The target is a DUF465 domain-containing protein from Grimontia celer, and the sequence used here may be only one domain of it. Its binding site is a largely helical surface on which charged side chains are interspersed with nonpolar ones.

Target sequence: MQGENHALMFEFPEYKEKIHDMKMADKAFCSLVDEYHHLDHRIRGLEMAKIPTDDENFRNMKVRRMQLKDEIYEQISK

Starting minibinder, 74 residues: SIEEKVREVLSGVKPIALSRGIKKILENGTPPEEVIDEIAEKSGLSEEAKRILREAAASESSPEDFAYFLLRFL

Here is the predicted structure of the unmutated complex.
């Protein structure tokens, strides 16, 4: 799990087309997905650099990624 | 080790289910026992898998520390 790709397409393959369509139609949703992927990329970089798992900033980034994923899921699963 | 056992258990858990469980502990104060039961039901975990997660929860000094332990797997 640590270092794994958390791309929305891998986790929510059944929503691939819906995510694409919603990004094209809704600027706020597009920004939300972009924030998620940018944060995920940063987290994976820190994992590869072996930042301690208990580092407070690293934890807060993972918490924020978790919150963004939940919000995205709520919107796509309606 | 308990971490290795938990990693194997969570390989059968969708990341979204795990992340929502962690969120409930950190944001809503939901007891770890309730979160473990929800994850187990949604993911079809065996009674042994549930026992492993409960053991991990009992090994942490607080619900928040258990949530942070689980967060290591995301």
């Amino acid at each position: 799990m640590q270092g794994e790709n958390h791309a929305l397409m891998f986790e929510f393959p059944e929503y691939k087309e819906k995510i694409h369509d919603m990004k094209m139609a809704d600027k706020a949703f597009c920004s939300l997905v972009d924030e998620y992927h940018h944060l995920d990329h940063r987290i994976r970089g820190l994992e590869m650099a072996k930042i301690p798992t208990d580092d407070e900033n690293f934890r807060n980034m993972k918490v924020r990624r978790m919150q963004l994923k939940d919000e995205i899921y709520e919107q796509i699963s309606k | 080790s308990i971490e290795e056992k938990v990693r194997e258990v969570l390989s059968g858990v969708k990341p979204i289910a795990l992340s929502r469980g962690i969120k409930k502990i950190l944001e809503n104060g939901t007891p770890p026992e309730e979160v473990i039961d929800e994850i187990a039901e949604k993911s079809g975990l065996s009674e042994e898998a549930k026992r492993i997660l409960r053991e991990a929860a009992a090994s942490e000094s607080s619900p928040e520390d258990f949530a942070y332990f689980l967060l290591r797997f995301l």

The binder's second helix meets the target around Phe12, Met66, Asp70 and Tyr73, while its fifth helix and C terminus face the target's basic Arg59, Lys62 and Arg65. All structures and effects on binding are computed, not measured. Each design is made from, and compared with, the template, meaning the best design so far.

The first design carries L74N at the binder's C terminus, where the leucine backbone hydrogen-bonds to target Lys62 and Arg65. Predicted affinity is higher, and this becomes the template. Asn74 retains the backbone bond to Arg65, and binder Lys23 now packs against target Asp70. A polar residue probably suits this charged neighbourhood better than leucine.

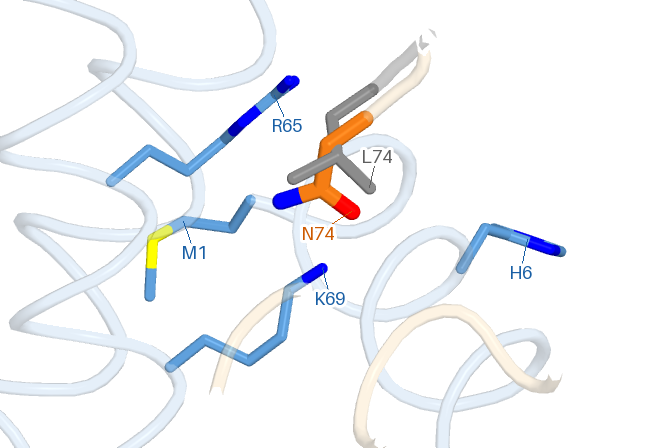
L74N, with the old side chain in gray, the new in orange, and target Met1, His6, Arg65 and Lys69 in blue. Throughout, dashed lines are the polar contacts of just the one model drawn; a bond that most other predictions lack is treated as absent in the text.

R72E reverses the charge of a residue that rests on target Thr53 and hydrogen-bonds to it. The substitution raises predicted affinity and is kept. Glu72 forms a salt bridge with target Lys62, which plausibly outweighs repulsion from nearby target Glu47. The binder also shifts, letting its Ser19 hydrogen-bond to target Asp70 as its Arg20 loses the salt bridge there.

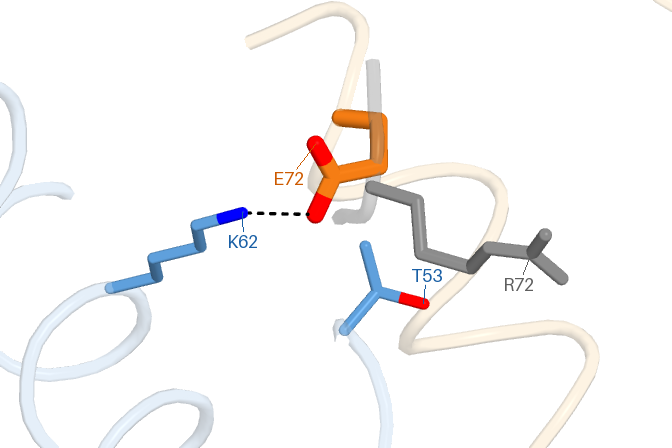
R72E beside target Thr53 and Lys62.

I16W enlarges a second-helix residue that lies against target Asp70 and Tyr73. Predicted affinity is much lower, so the template stands. Trp16 reaches target Phe12 and Tyr73, but binder Ser19 loses its bond to Asp70 and binder Leu71 leaves target Met66. In this setting, accommodating the indole seems to cost contacts elsewhere.

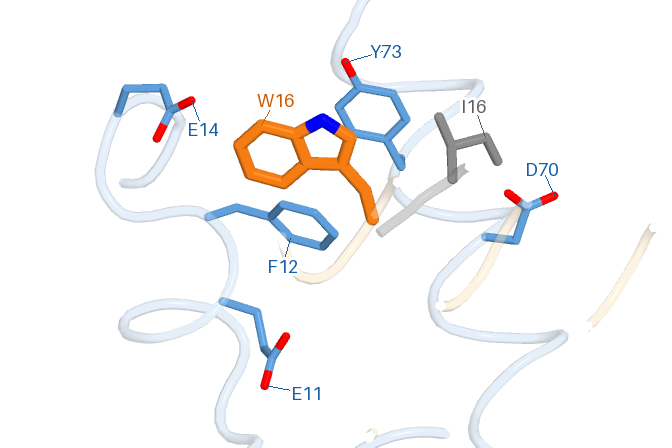
I16W among target Phe12, Asp70 and Tyr73.

S19N replaces the serine that touches target Met66 and hydrogen-bonds to target Asp70. The design is set aside, its predicted affinity far lower. Asn19 bonds to the backbone of Met66 instead and contacts target Lys69. The longer amide apparently cannot reproduce the hydroxyl's fit to the carboxylate.

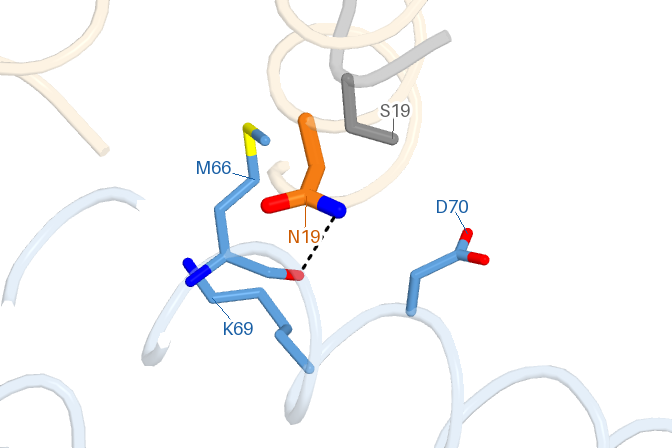
S19N with target Met66, Lys69 and Asp70.

The next design combines R7Y, A17E and E27Y. Binder Arg7 and Ala17 have no lasting contact with the target, and Glu27 only grazes target Gln67. Predicted affinity is higher, and all three are carried forward. Tyr27 merely brushes target Val63 and Gln67, and the other two still lack stable partners, so the contacts neither explain the gain nor single out a substitution.

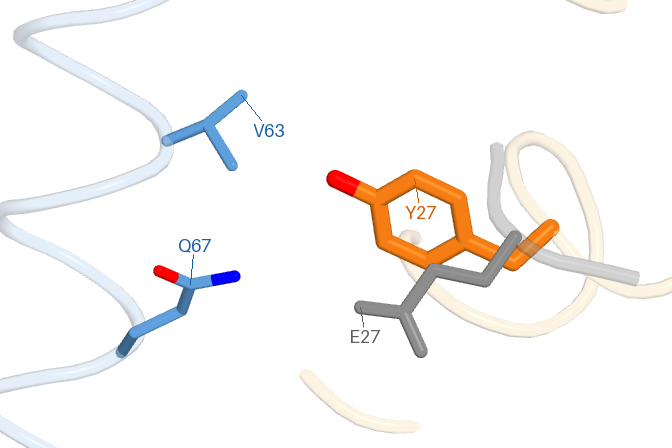
E27Y near target Val63 and Gln67.

K23R alters a lysine that lies on target Met66 and pairs with target Asp70. Predicted affinity is about the same, and lysine stays. Arg23 preserves the salt bridge without the Met66 contact, suggesting that charge matters more than shape here.

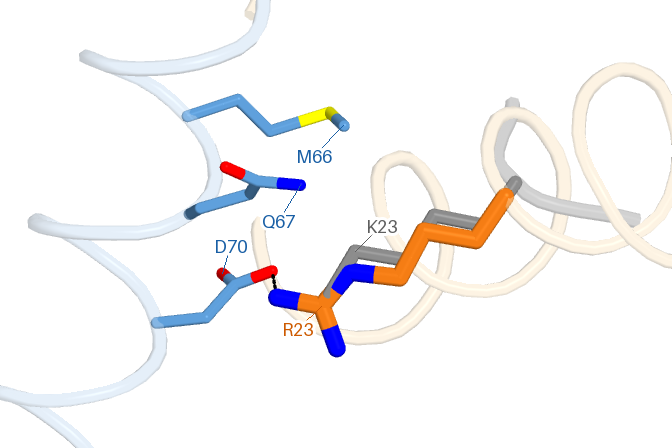
K23R with target Met66, Gln67 and Asp70.

N74W replaces the terminal asparagine, which in this template touches target Met66 and hydrogen-bonds to target Lys69. Much lower predicted affinity rules it out. The binder can no longer be placed reliably, so a poor fit of the bulky ring is only a conjecture.

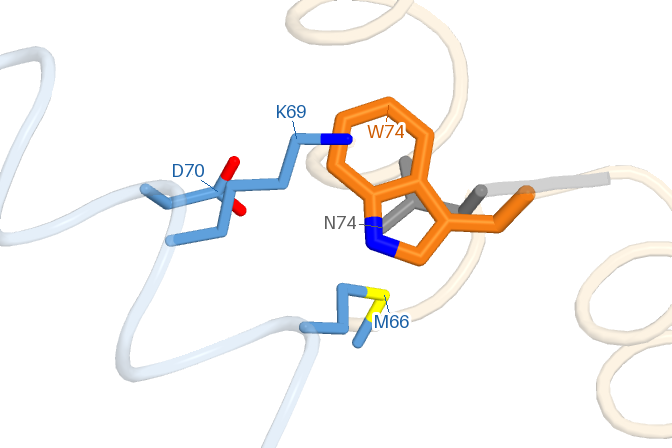
N74W with target Met66, Lys69 and Asp70.

I16W is now paired with S61K. Binder Ile16 rests on target Asp70 and Tyr73, while Ser61 sits in a binder loop with no regular target partner. Predicted affinity is higher, and both enter the template. Trp16 again meets target Phe12 and Tyr73, but this time the hydrogen bond from binder Ser19 survives. Binder Lys14 gains a salt bridge to target Glu14, and binder Pro15 settles on target Glu11 and Phe12. Lys61 makes no stable contact. Tryptophan's value thus appears to depend on context, which could be supplied by Lys61 or by the intervening R7Y, A17E and E27Y.

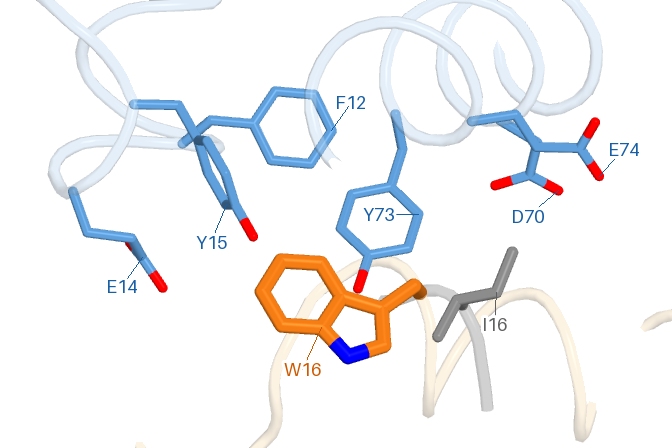
I16W with target Phe12, Glu14, Asp70 and Tyr73.

K14R, S19D and F73P together change the lysine paired with target Glu14, the serine bonded to target Asp70, and a phenylalanine lying on target Met1. The design is dropped with far lower predicted affinity, and no reliable binding geometry emerges. Asp19 might repel Asp70 and proline might distort the fifth helix, but the effects cannot be separated.

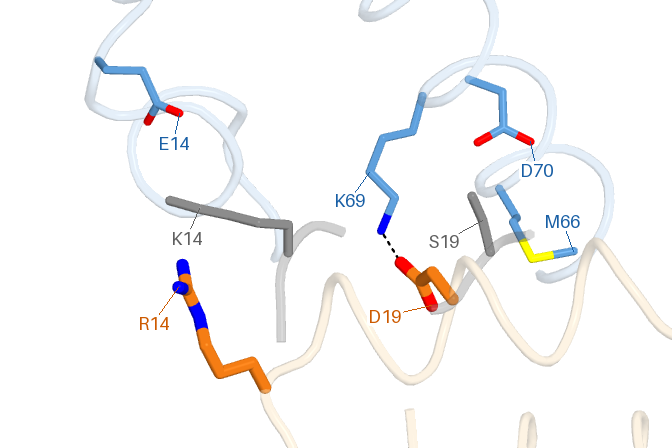
S19D and K14R with target Glu14, Met66, Lys69 and Asp70.

V13I and K50R are conservative substitutions in a loop and the fourth helix, where neither original residue holds on to the target. Predicted affinity is much lower, and neither is kept. The new residues also stay out of steady contact, leaving the loss unexplained.

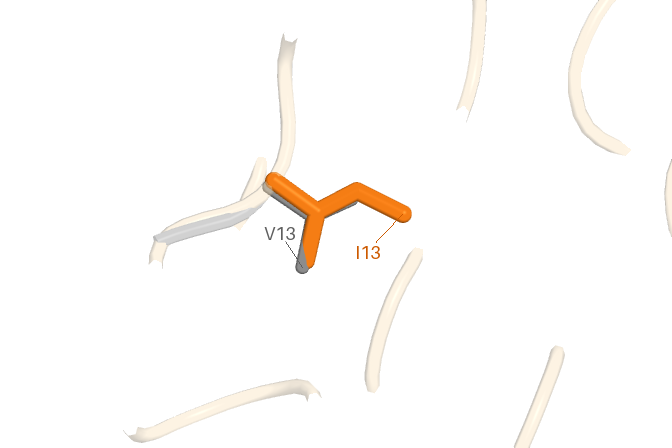
V13I, with no target residue near enough to show.

S43A removes a hydroxyl from the third helix, away from the interface. Predicted affinity is essentially unchanged, and the template is retained. Ala43 is equally remote, and a salt bridge that appears between binder Asp65 and target Arg59 brings no evident benefit.

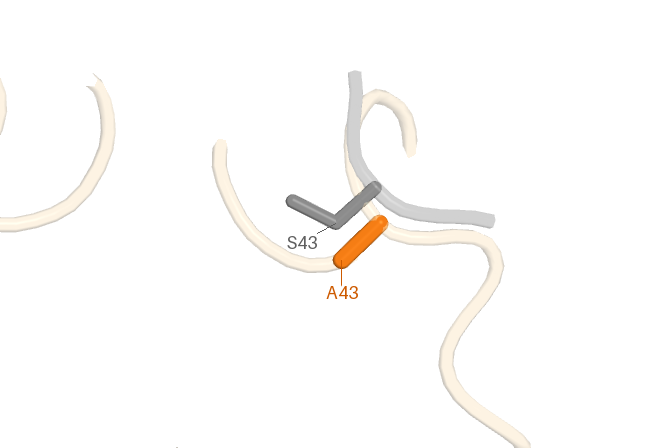
S43A, with no target residue in range.

F73I exchanges the ring lying on target Met1 for a branched aliphatic group. Predicted affinity falls steeply, so phenylalanine remains. Ile73 loses Met1 and only skims target His6, which suggests that hydrophobicity alone is insufficient.

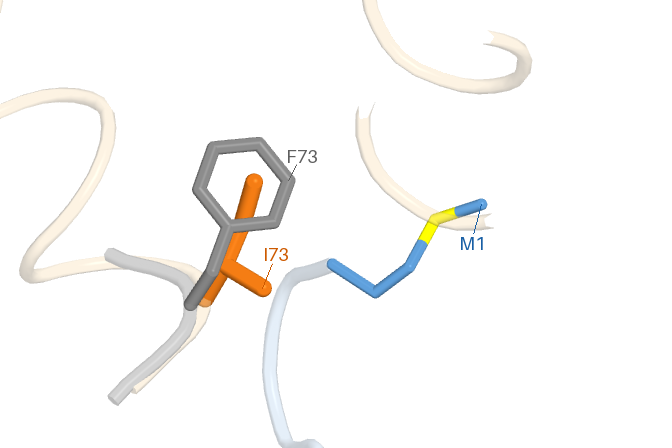
F73I beside target Met1.

S46G changes a loop serine that does not engage the target. With predicted affinity about level, it is not adopted. Glycine makes no lasting contact either, and any added flexibility seems to be tolerated.

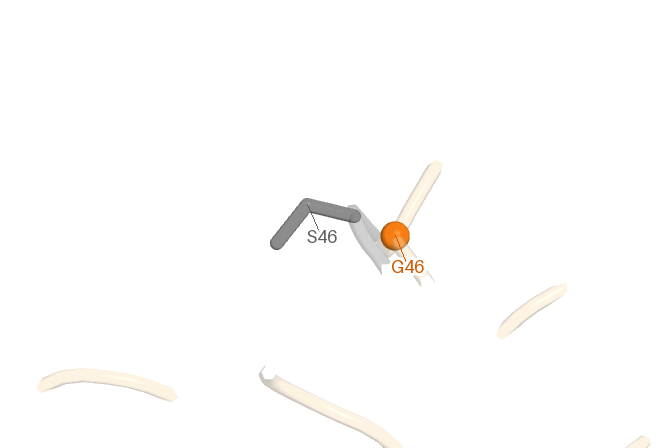
S46G, with no target residue close by.

Another design joins S46G to R51K in the fourth helix, both at positions outside the interface. Predicted affinity again hardly moves, and the template stands. Neither new residue engages the target, and Lys51 conserves the charge, consistent with a neutral result.

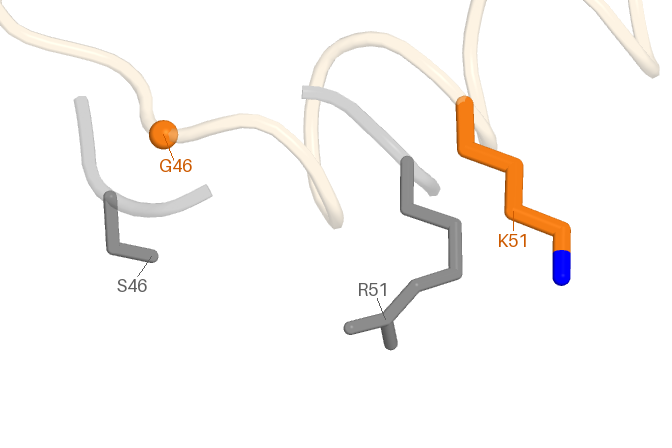
S46G and R51K, too distant for target residues to be drawn.

F73M puts a flexible thioether in place of the ring that contacts target Met1. The result is a much lower predicted affinity, and the design is discarded. Met73 finds no stable partner, and binder Lys14 and Pro15 lose their target contacts as well. The rigid ring may help position the binder as a whole.

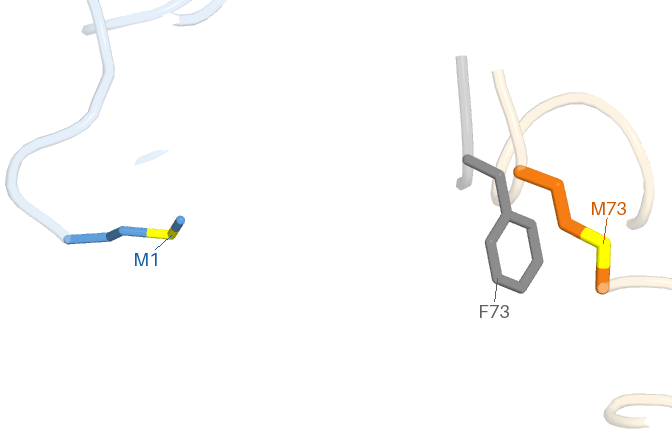
F73M next to target Met1.

F73P, now on its own, removes the same ring from target Met1. Predicted affinity is far below the template's, and proline is rejected. Pro73 has no persistent contact, and neighbouring Glu72 loses its salt bridge to target Lys62. Besides forfeiting the aromatic packing, proline probably disturbs the end of the helix.

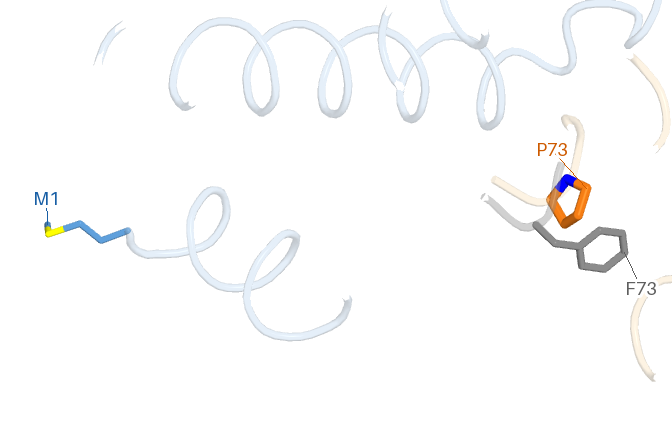
F73P with target Met1.

E72W replaces a glutamate that pairs with target Lys62, rests on target Thr53 near Glu47, and shares a backbone hydrogen bond with target Met1. Predicted affinity is much lower, and glutamate stays. Trp72 lies against target Thr53, Phe58 and Lys62, but this packing apparently cannot repay the lost salt bridge and backbone bond.

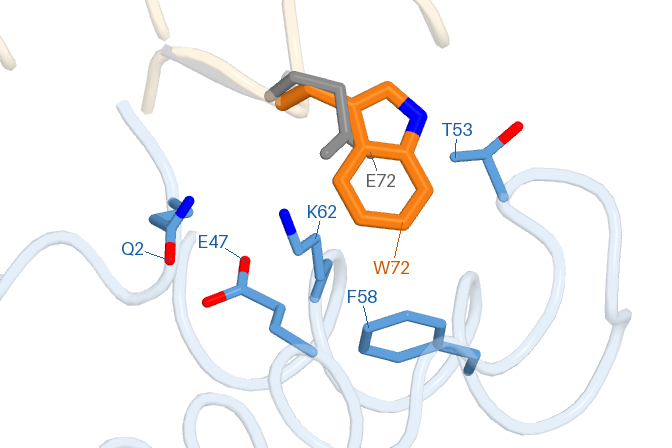
E72W among target Glu47, Thr53, Phe58 and Lys62.

Y68F takes the hydroxyl from a fifth-helix tyrosine that leans on target Arg59. Predicted affinity is lower, so the template keeps tyrosine. Phe68 still meets Arg59 and adds target Val63, but other contacts lapse, including the salt bridge from binder Lys14 to target Glu14. The hydroxyl may favor a better overall orientation, although it has no identified bonding partner.

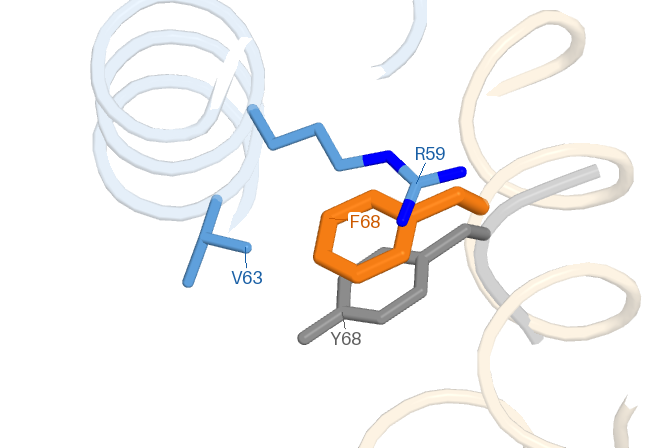
Y68F with target Arg59 and Val63.

S19A, Y68L and N74Q alter the serine at target Met66 and Asp70, the tyrosine on target Arg59, and the asparagine whose backbone now bonds to target His6. Predicted affinity is far lower, and none is retained. The modelled complex is too uncertain to assign contacts. Loss of the serine hydroxyl or the aromatic ring could contribute, but no single substitution can be blamed.

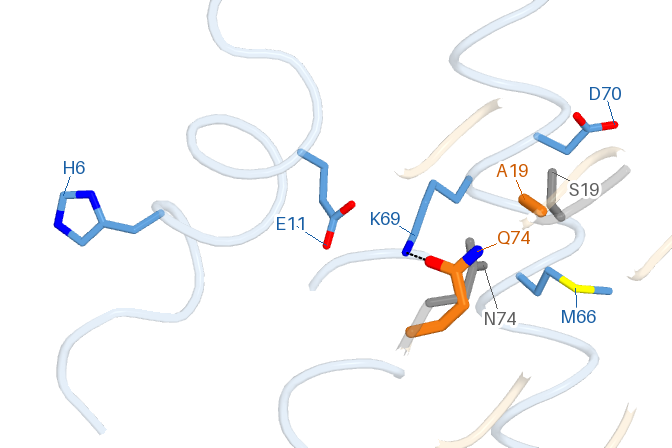
N74Q and S19A with target His6, Met66, Lys69 and Asp70.

The best design overall is the one that introduces I16W with S61K. It also carries R7Y, A17E, E27Y, R72E and L74N, and it has a confidently modelled interface and much higher predicted affinity than the start.

Final sequence: SIEEKVYEVLSGVKPWELSRGIKKILYNGTPPEEVIDEIAEKSGLSEEAKRILREAAASEKSPEDFAYFLLEFN

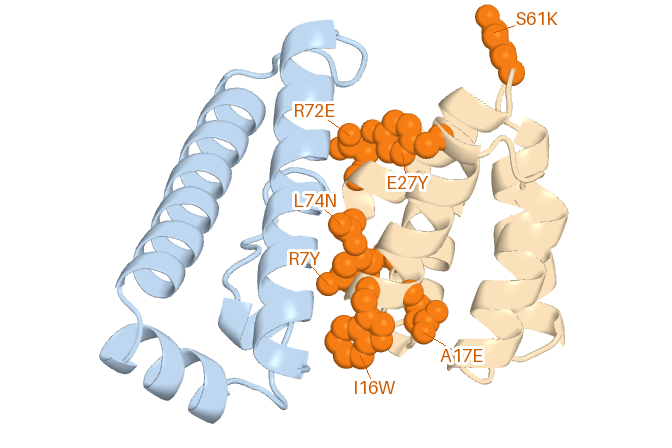
The final complex, with the target in pale blue, the binder in pale orange, and side chains that differ from the start as orange spheres.

The predictions favor a binder that surrounds target Met66 with Ile22, Leu71 and the aliphatic part of Lys23, and covers target Phe12 with Pro15 and Trp16, the latter also reaching target Tyr73. Tryptophan appears to suit that position only when neighbouring contacts survive, notably the bond from the small hydroxyl of Ser19 to target Asp70. Complementary charges complete the pattern: Lys14 for target Glu14, lysine or arginine at 23 for target Asp70, and Glu72 for target Lys62. On the fifth helix, the favored rings are Tyr68 against target Arg59 and Phe73 against target Met1, which binder Tyr7 also touches in the final complex. A small polar residue is preferred at 74.

The predictions disfavor lengthening Ser19, replacing Phe73 with a nonaromatic residue, removing the hydroxyl of Tyr68, and placing tryptophan at 72 or 74. Binder positions 43, 46 and 51 tolerate the modest substitutions tried, but the V13I and K50R pair shows that even conservative changes outside the contact surface can lower predicted affinity sharply.